# Variants of a minibinder against oligopeptidase A

Target, oligopeptidase A from Gammaproteobacteria: MTNPLLTPFSLPPFSAIKPEHVVPAVTKALEDCRAAVESAVAHGAPYSWENLCQPLAEVDDVLGRIFSPVSHLNSVKNSPELREAYEQTLPLLSEYSTWVGQHEGLYKAYRDLRDGDNYATLNTAPEKSG

Starting binder: MTPEQKAEWAELLEIKATVTKMYNRKRDKLINQVRNDNSLSEEEKKEKIDKVHRLIRNQIIALSRAIGSEQSALQ

Predicted starting complex, target first:
Amino acid sequence: MTNPLLTPFSLPPFSAIKPEHVVPAVTKALEDCRAAVESAVAHGAPYSWENLCQPLAEVDDVLGRIFSPVSHLNSVKNSPELREAYEQTLPLLSEYSTWVGQHEGLYKAYRDLRDGDNYATLNTAPEKSG
Amino acid sequence: MTPEQKAEWAELLEIKATVTKMYNRKRDKLINQVRNDNSLSEEEKKEKIDKVHRLIRNQIIALSRAIGSEQSALQ
């Protein structure tokens, strides 16, 4: 069973997206986000842009590309079935956000980025204080 | 707040500020690398720069969410 939200697309395939595609696609994307957090945290110190920040950014970008067409359809071509599917995703996104905010390993990874000598080596122009 | 709570708040804010500065520096470096890549068309450069902005913005928001939740727990 092919879900058009989960295919690589340049332009969202709006006519192919149906309400039954919405929750499965967002659920899969959030599962991938949770897995990416655990995988990145499992790297262990020292943390860097390459081993922590970039992999999390990439999976979050995929989630955004899946959710963006759903949000658009809900705002301009809302139907009862699409509205219900869209509304079912909101607690899933909220649960993910709460889970991230309570994730002690992730917090410690960000603290390591601040604490370690690595913040001076993140390939940047010389930093001015302040 | 107690002095201990104040110190913890200050540390959380400092983590957020320092890591955000690192992200902004990384953004600028990545954009400069794309602009200087002569193998890319102007359209390819625009697409890559747009992606850099999107990825960095998403990470700053994610950082704020992770750190902000800890700050709320202190209240």

All structures and effects on binding described here were computational predictions, and none was measured.

Round 1. Q59E, in the binder's second helix, was predicted to be tolerated. Q59 had rested against target C53, L56 and A57, with a hydrogen bond to the A57 backbone. The glutamate lay against target W49, C53 and A57 and hydrogen-bonded to Y110, while binder R65 lost its hydrogen bond to target S97. Gains and losses may have balanced, and the starting design remained the running best.

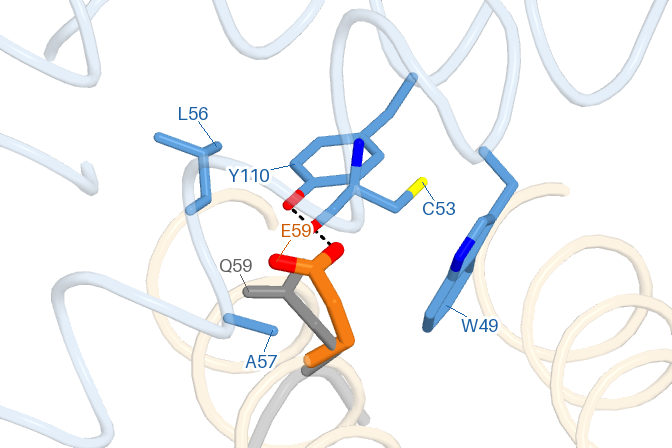
Q59E with target W49, C53, L56, A57 and Y110, showing the old side chain in gray, the new one in orange and target residues in blue. Dashes in these pictures mark polar contacts in a single prediction; the text counts only contacts that most of the models share.

Round 2. M22Q, in the first helix, was predicted to be damaging. The methionine had packed against target L113 and L122, whereas the variant could not be placed reliably on the target. A polar amide was probably a poor partner for those leucines. M22 was kept.

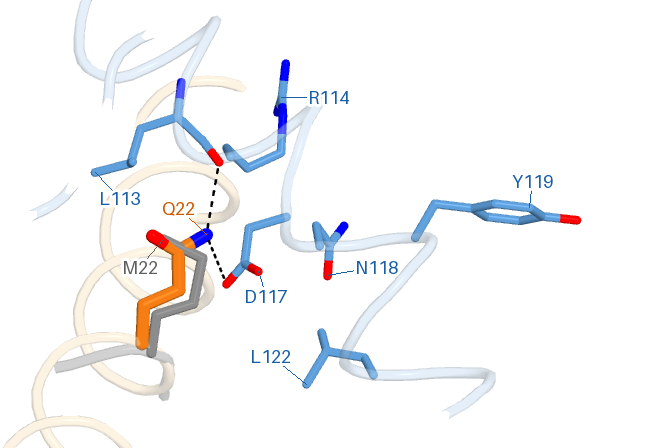
M22Q with target L113, R114, D117, N118, Y119 and L122.

Round 3. For R65I, in the second helix, the prediction was strongly advantageous. The arginine had touched target S97 and hydrogen-bonded to it. Isoleucine gave up that bond but packed against both S97 and V100, while binder L55 lost contact with target E58. A compact nonpolar side chain seemed to suit the surface around V100 better than a long charged one. This variant became the running best.

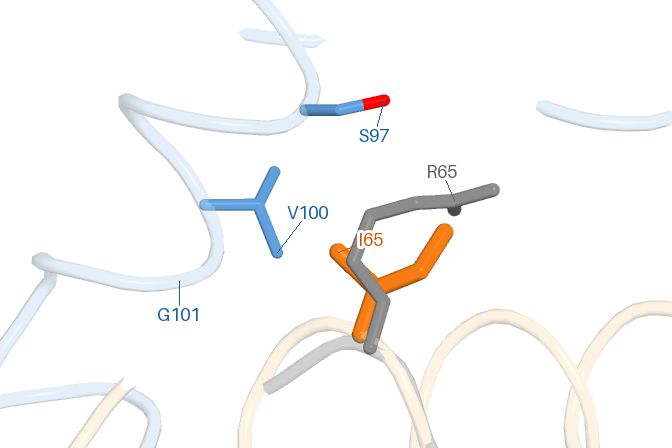
R65I beside target S97, V100 and G101.

Round 4. I56K, also in the second helix, was predicted to be severely damaging. I56 had lain against target W49, and with lysine no dependable binding arrangement emerged. The likely cause was a charge placed where the tryptophan ring had been covered by hydrocarbon. The substitution was dropped.

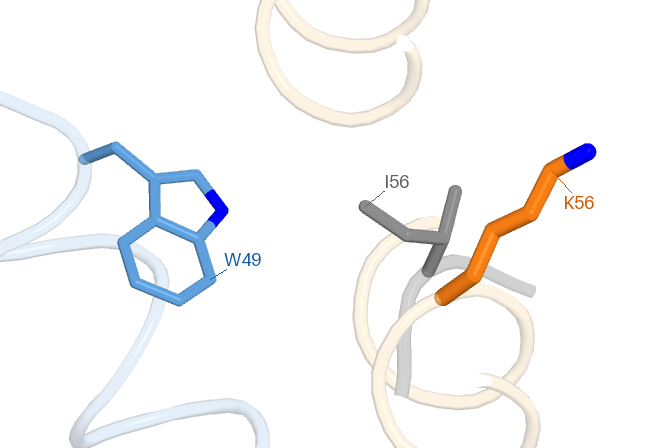
I56K beside target W49.

Round 5. The first-helix substitution E14D was predicted to be advantageous. Glutamate had both packed against target R114 and formed a salt bridge with it, and aspartate kept only the bridge. The shorter acid may have held the charge pair with less loss of flexibility, although the contacts alone did not explain the gain. D14 joined I65 in the running best.

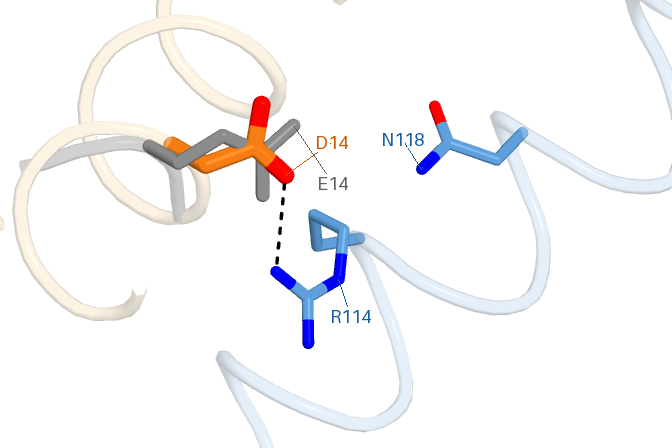
E14D with target R114 and N118.

Round 6. I65R, a return to the starting residue, was damaging in the prediction. Arginine restored the hydrogen bond to target S97 and, like isoleucine, touched S97 and V100. Reaching V100 was therefore not sufficient, which suggested that the nonpolar character or shape of isoleucine mattered more. I65 stayed.

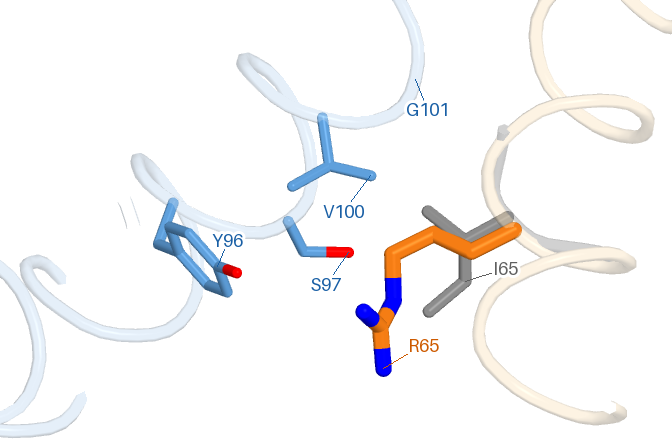
I65R with target Y96, S97, V100 and G101.

Round 7. K51L, in the second helix, was predicted to be damaging. The lysine had formed a salt bridge with target E58, whereas leucine only grazed D61. Binder Q59 gained contacts with target W49 and C53, but these apparently did not make up for removing a positive charge beside an acidic patch. K51 was retained.

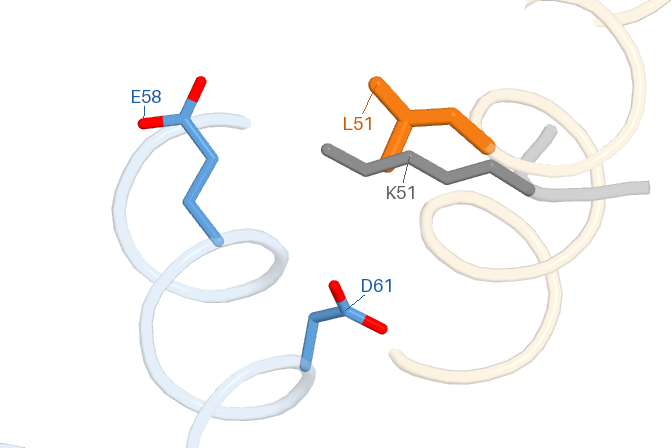
K51L near target E58 and D61.

Round 8. A damaging effect was predicted for R25Y in the first helix. A salt bridge with target D117 gave way to packing against L122. Binder M22 also gained contact with L122, and binder T18 lost contact with D117. The added nonpolar contacts evidently did not offset the change, but this round could not separate the cost of the lost bridge from that of fitting a bulky ring. R25 stayed.

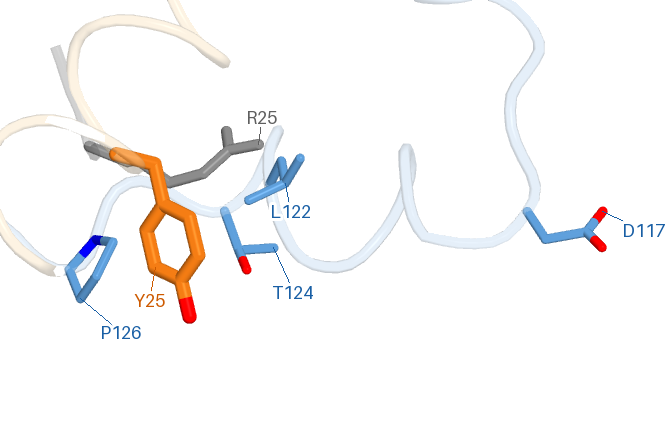
R25Y with target D117, L122, T124 and P126.

Round 9. L63M, in the second helix, was predicted to be tolerated. Methionine leaned on target Y110 as leucine had. Binder I67 gained contact with Y110, while binder K26 lost its salt bridge to target E50 and binder S69 its packing against target G101. Either nonpolar side chain seemed adequate beside the tyrosine, and the running best was unchanged.

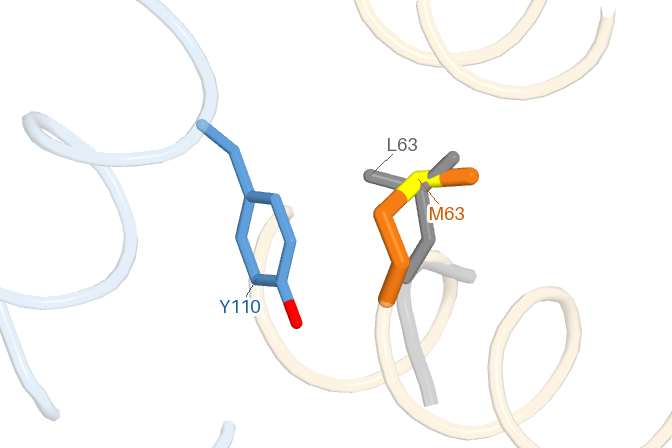
L63M beside target Y110.

Round 10. A66V, a turn further along that helix, was predicted to be advantageous. Alanine had reached only target Y110, whereas valine nestled among V100, L106, Y107 and Y110, probably filling spare room in a hydrophobic hollow. Elsewhere, binder Q59 gained contact with target W49, binder S69 regained a hydrogen bond to the target G101 backbone, and binder E70 again touched target Y107. V66 was carried forward with D14 and I65.

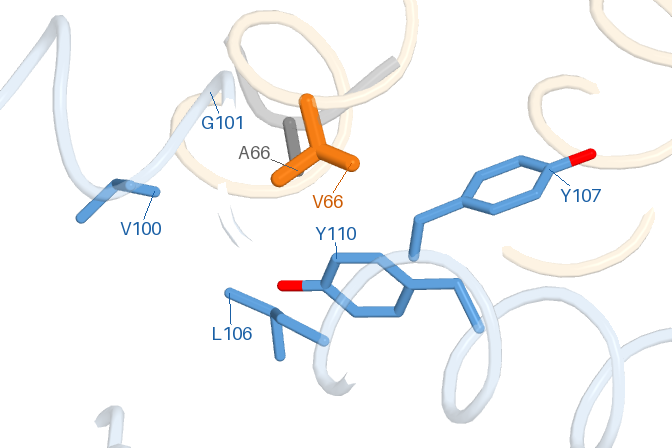
A66V with target V100, G101, L106, Y107 and Y110.

Round 11. The prediction for S69I, late in the second helix, was damaging. Serine had sat against target G101 and hydrogen-bonded to its backbone. Isoleucine kept the contact but had no hydroxyl to make the bond. Glycine leaves the backbone accessible, which plausibly favored a small polar partner. S69 was kept.

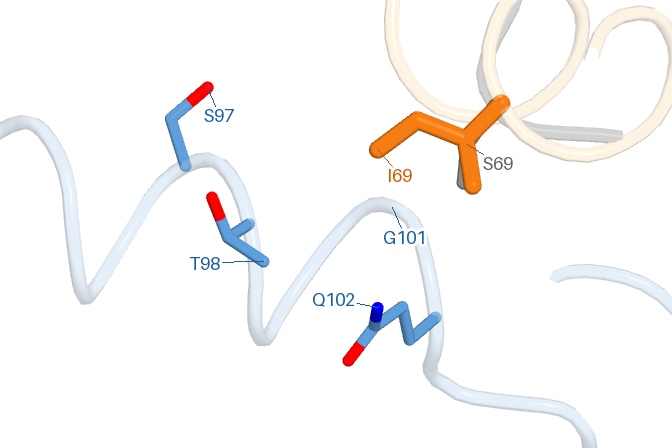
S69I with target S97, T98, G101 and Q102.

Round 12. E11D, in the first helix, was predicted to be neutral. Both acids formed a salt bridge with target R114, so charge appeared to matter more than length here. Binder Q59 lost its contact with target W49 at no evident cost. The running best kept E11.

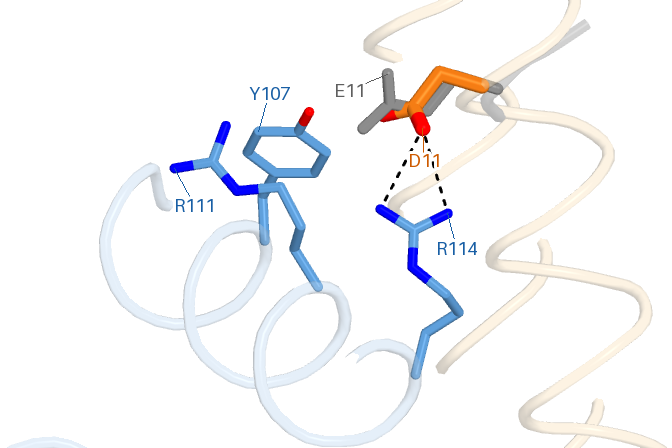
E11D with target Y107, R111 and R114.

Round 13. E70Q, near the end of the second helix, was tolerated according to the prediction. Glutamate had packed against target Y107 while lying close to the similarly charged E104. Glutamine preserved the packing and removed the like charge, so any repulsion had probably been weak. The substitution was not carried forward.

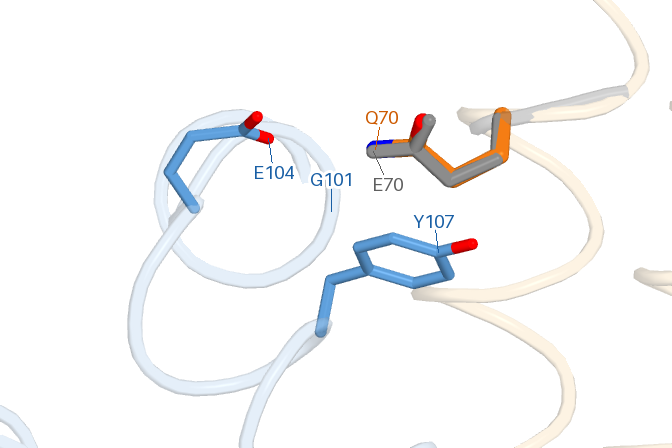
E70Q with target G101, E104 and Y107.

Round 14. No appreciable change was predicted for A10K in the first helix. Neither alanine nor lysine made a consistent contact with the target, as expected for a position outside the interface. A10 remained.

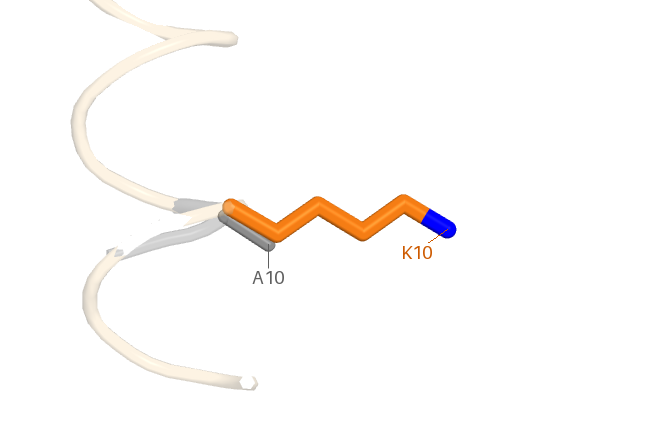
A10K, with no target residue close enough to be drawn.

Round 15. D14F was predicted to be strongly damaging. The salt bridge with target R114 disappeared, and the binder settled in a different orientation with the phenylalanine against target Y107 and Y110. These aromatic contacts thus belonged to a rearranged interface, suggesting that an acid at position 14 helped hold the original one in register. D14 was retained.

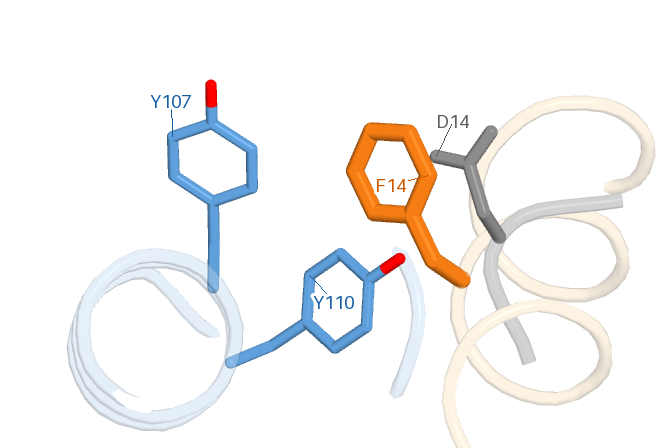
D14F with target Y107 and Y110, the old binder laid onto the new pose.

Round 16. R25I was predicted to be tolerated. Isoleucine exchanged the salt bridge with target D117 for packing against Y119, and binder T18 lost contact with D117. Tyrosine had incurred the same losses in round 8, so the bridge appeared replaceable, with the outcome perhaps depending on how well the new side chain fitted. The running best kept R25.

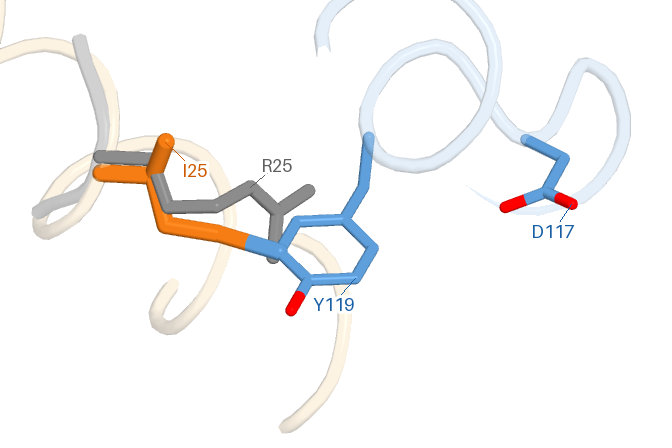
R25I near target D117 and Y119.

Round 17. I56M left predicted binding essentially unchanged. Methionine took over the isoleucine's contact with target W49. Set beside the lysine of round 4, this suggested that the site needed a nonpolar side chain but allowed some freedom of shape. I56 stayed.

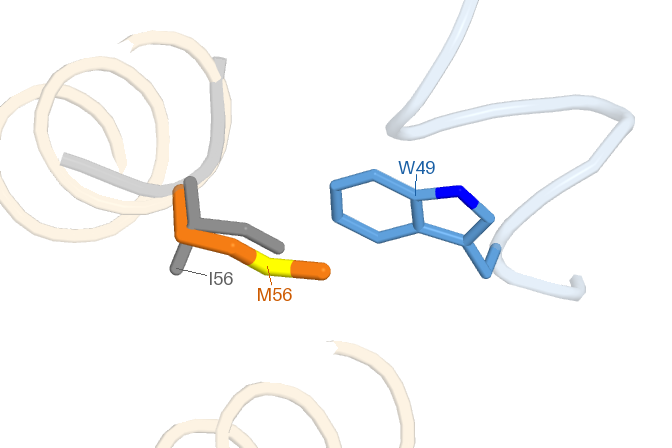
I56M beside target W49.

Round 18. E70R was predicted to be tolerated. Arginine still packed against target Y107 and turned the like-charge pairing with E104 into a salt bridge. Acidic, neutral and basic residues had now fared alike here, possibly because water screened the charges. The running best was unchanged.

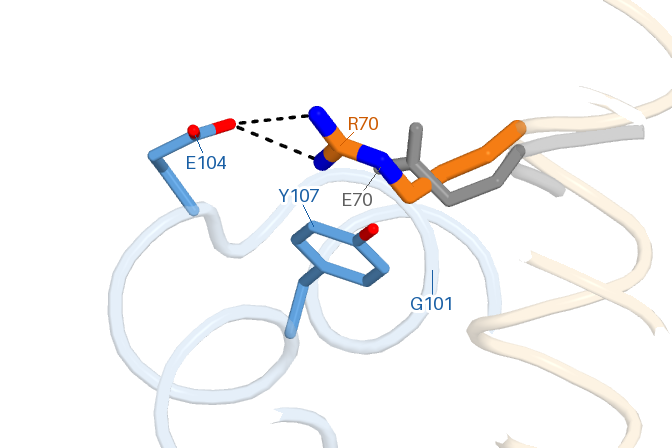
E70R with target G101, E104 and Y107.

The best design overall was the round 10 variant, which carried E14D, R65I and A66V. It ranked far above the starting design in predicted binding, and its interface was modelled with confidence.

Final binder: MTPEQKAEWAELLDIKATVTKMYNRKRDKLINQVRNDNSLSEEEKKEKIDKVHRLIRNQIIALSIVIGSEQSALQ

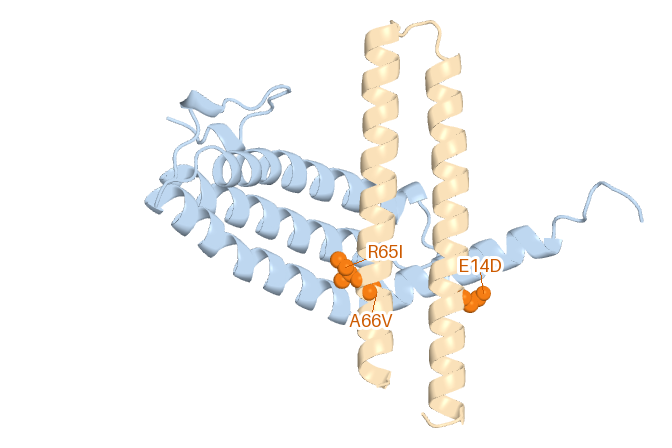
The final complex, with the target in pale blue, the binder in pale orange and the side chains that differ from the start as orange spheres.

The predictions favored a nonpolar center against this target. Binder V66, with L12, I15 and L63, covered the patch around target Y107 and Y110, and valine was preferred to alanine at position 66. Position 56 accepted isoleucine or methionine against target W49, and methionine was preferred to glutamine at position 22 beside target L113. Isoleucine outranked arginine at position 65 in both directions of exchange, although I65 was not among the final model's steady contacts.

Around that center, the predictions favored an acid at binder position 14, preferably aspartate, facing target R114, a lysine at 51 facing target E58, and a serine at 69 bonded to the target G101 backbone. Binder positions 10, 11, 59, 63 and 70 accepted the substitutions tried, and 25 accepted isoleucine but not tyrosine. The changes to avoid were polar or charged residues at 22, 56 and 65, and hydrophobic replacements for the polar contacts at 14, 51 and 69.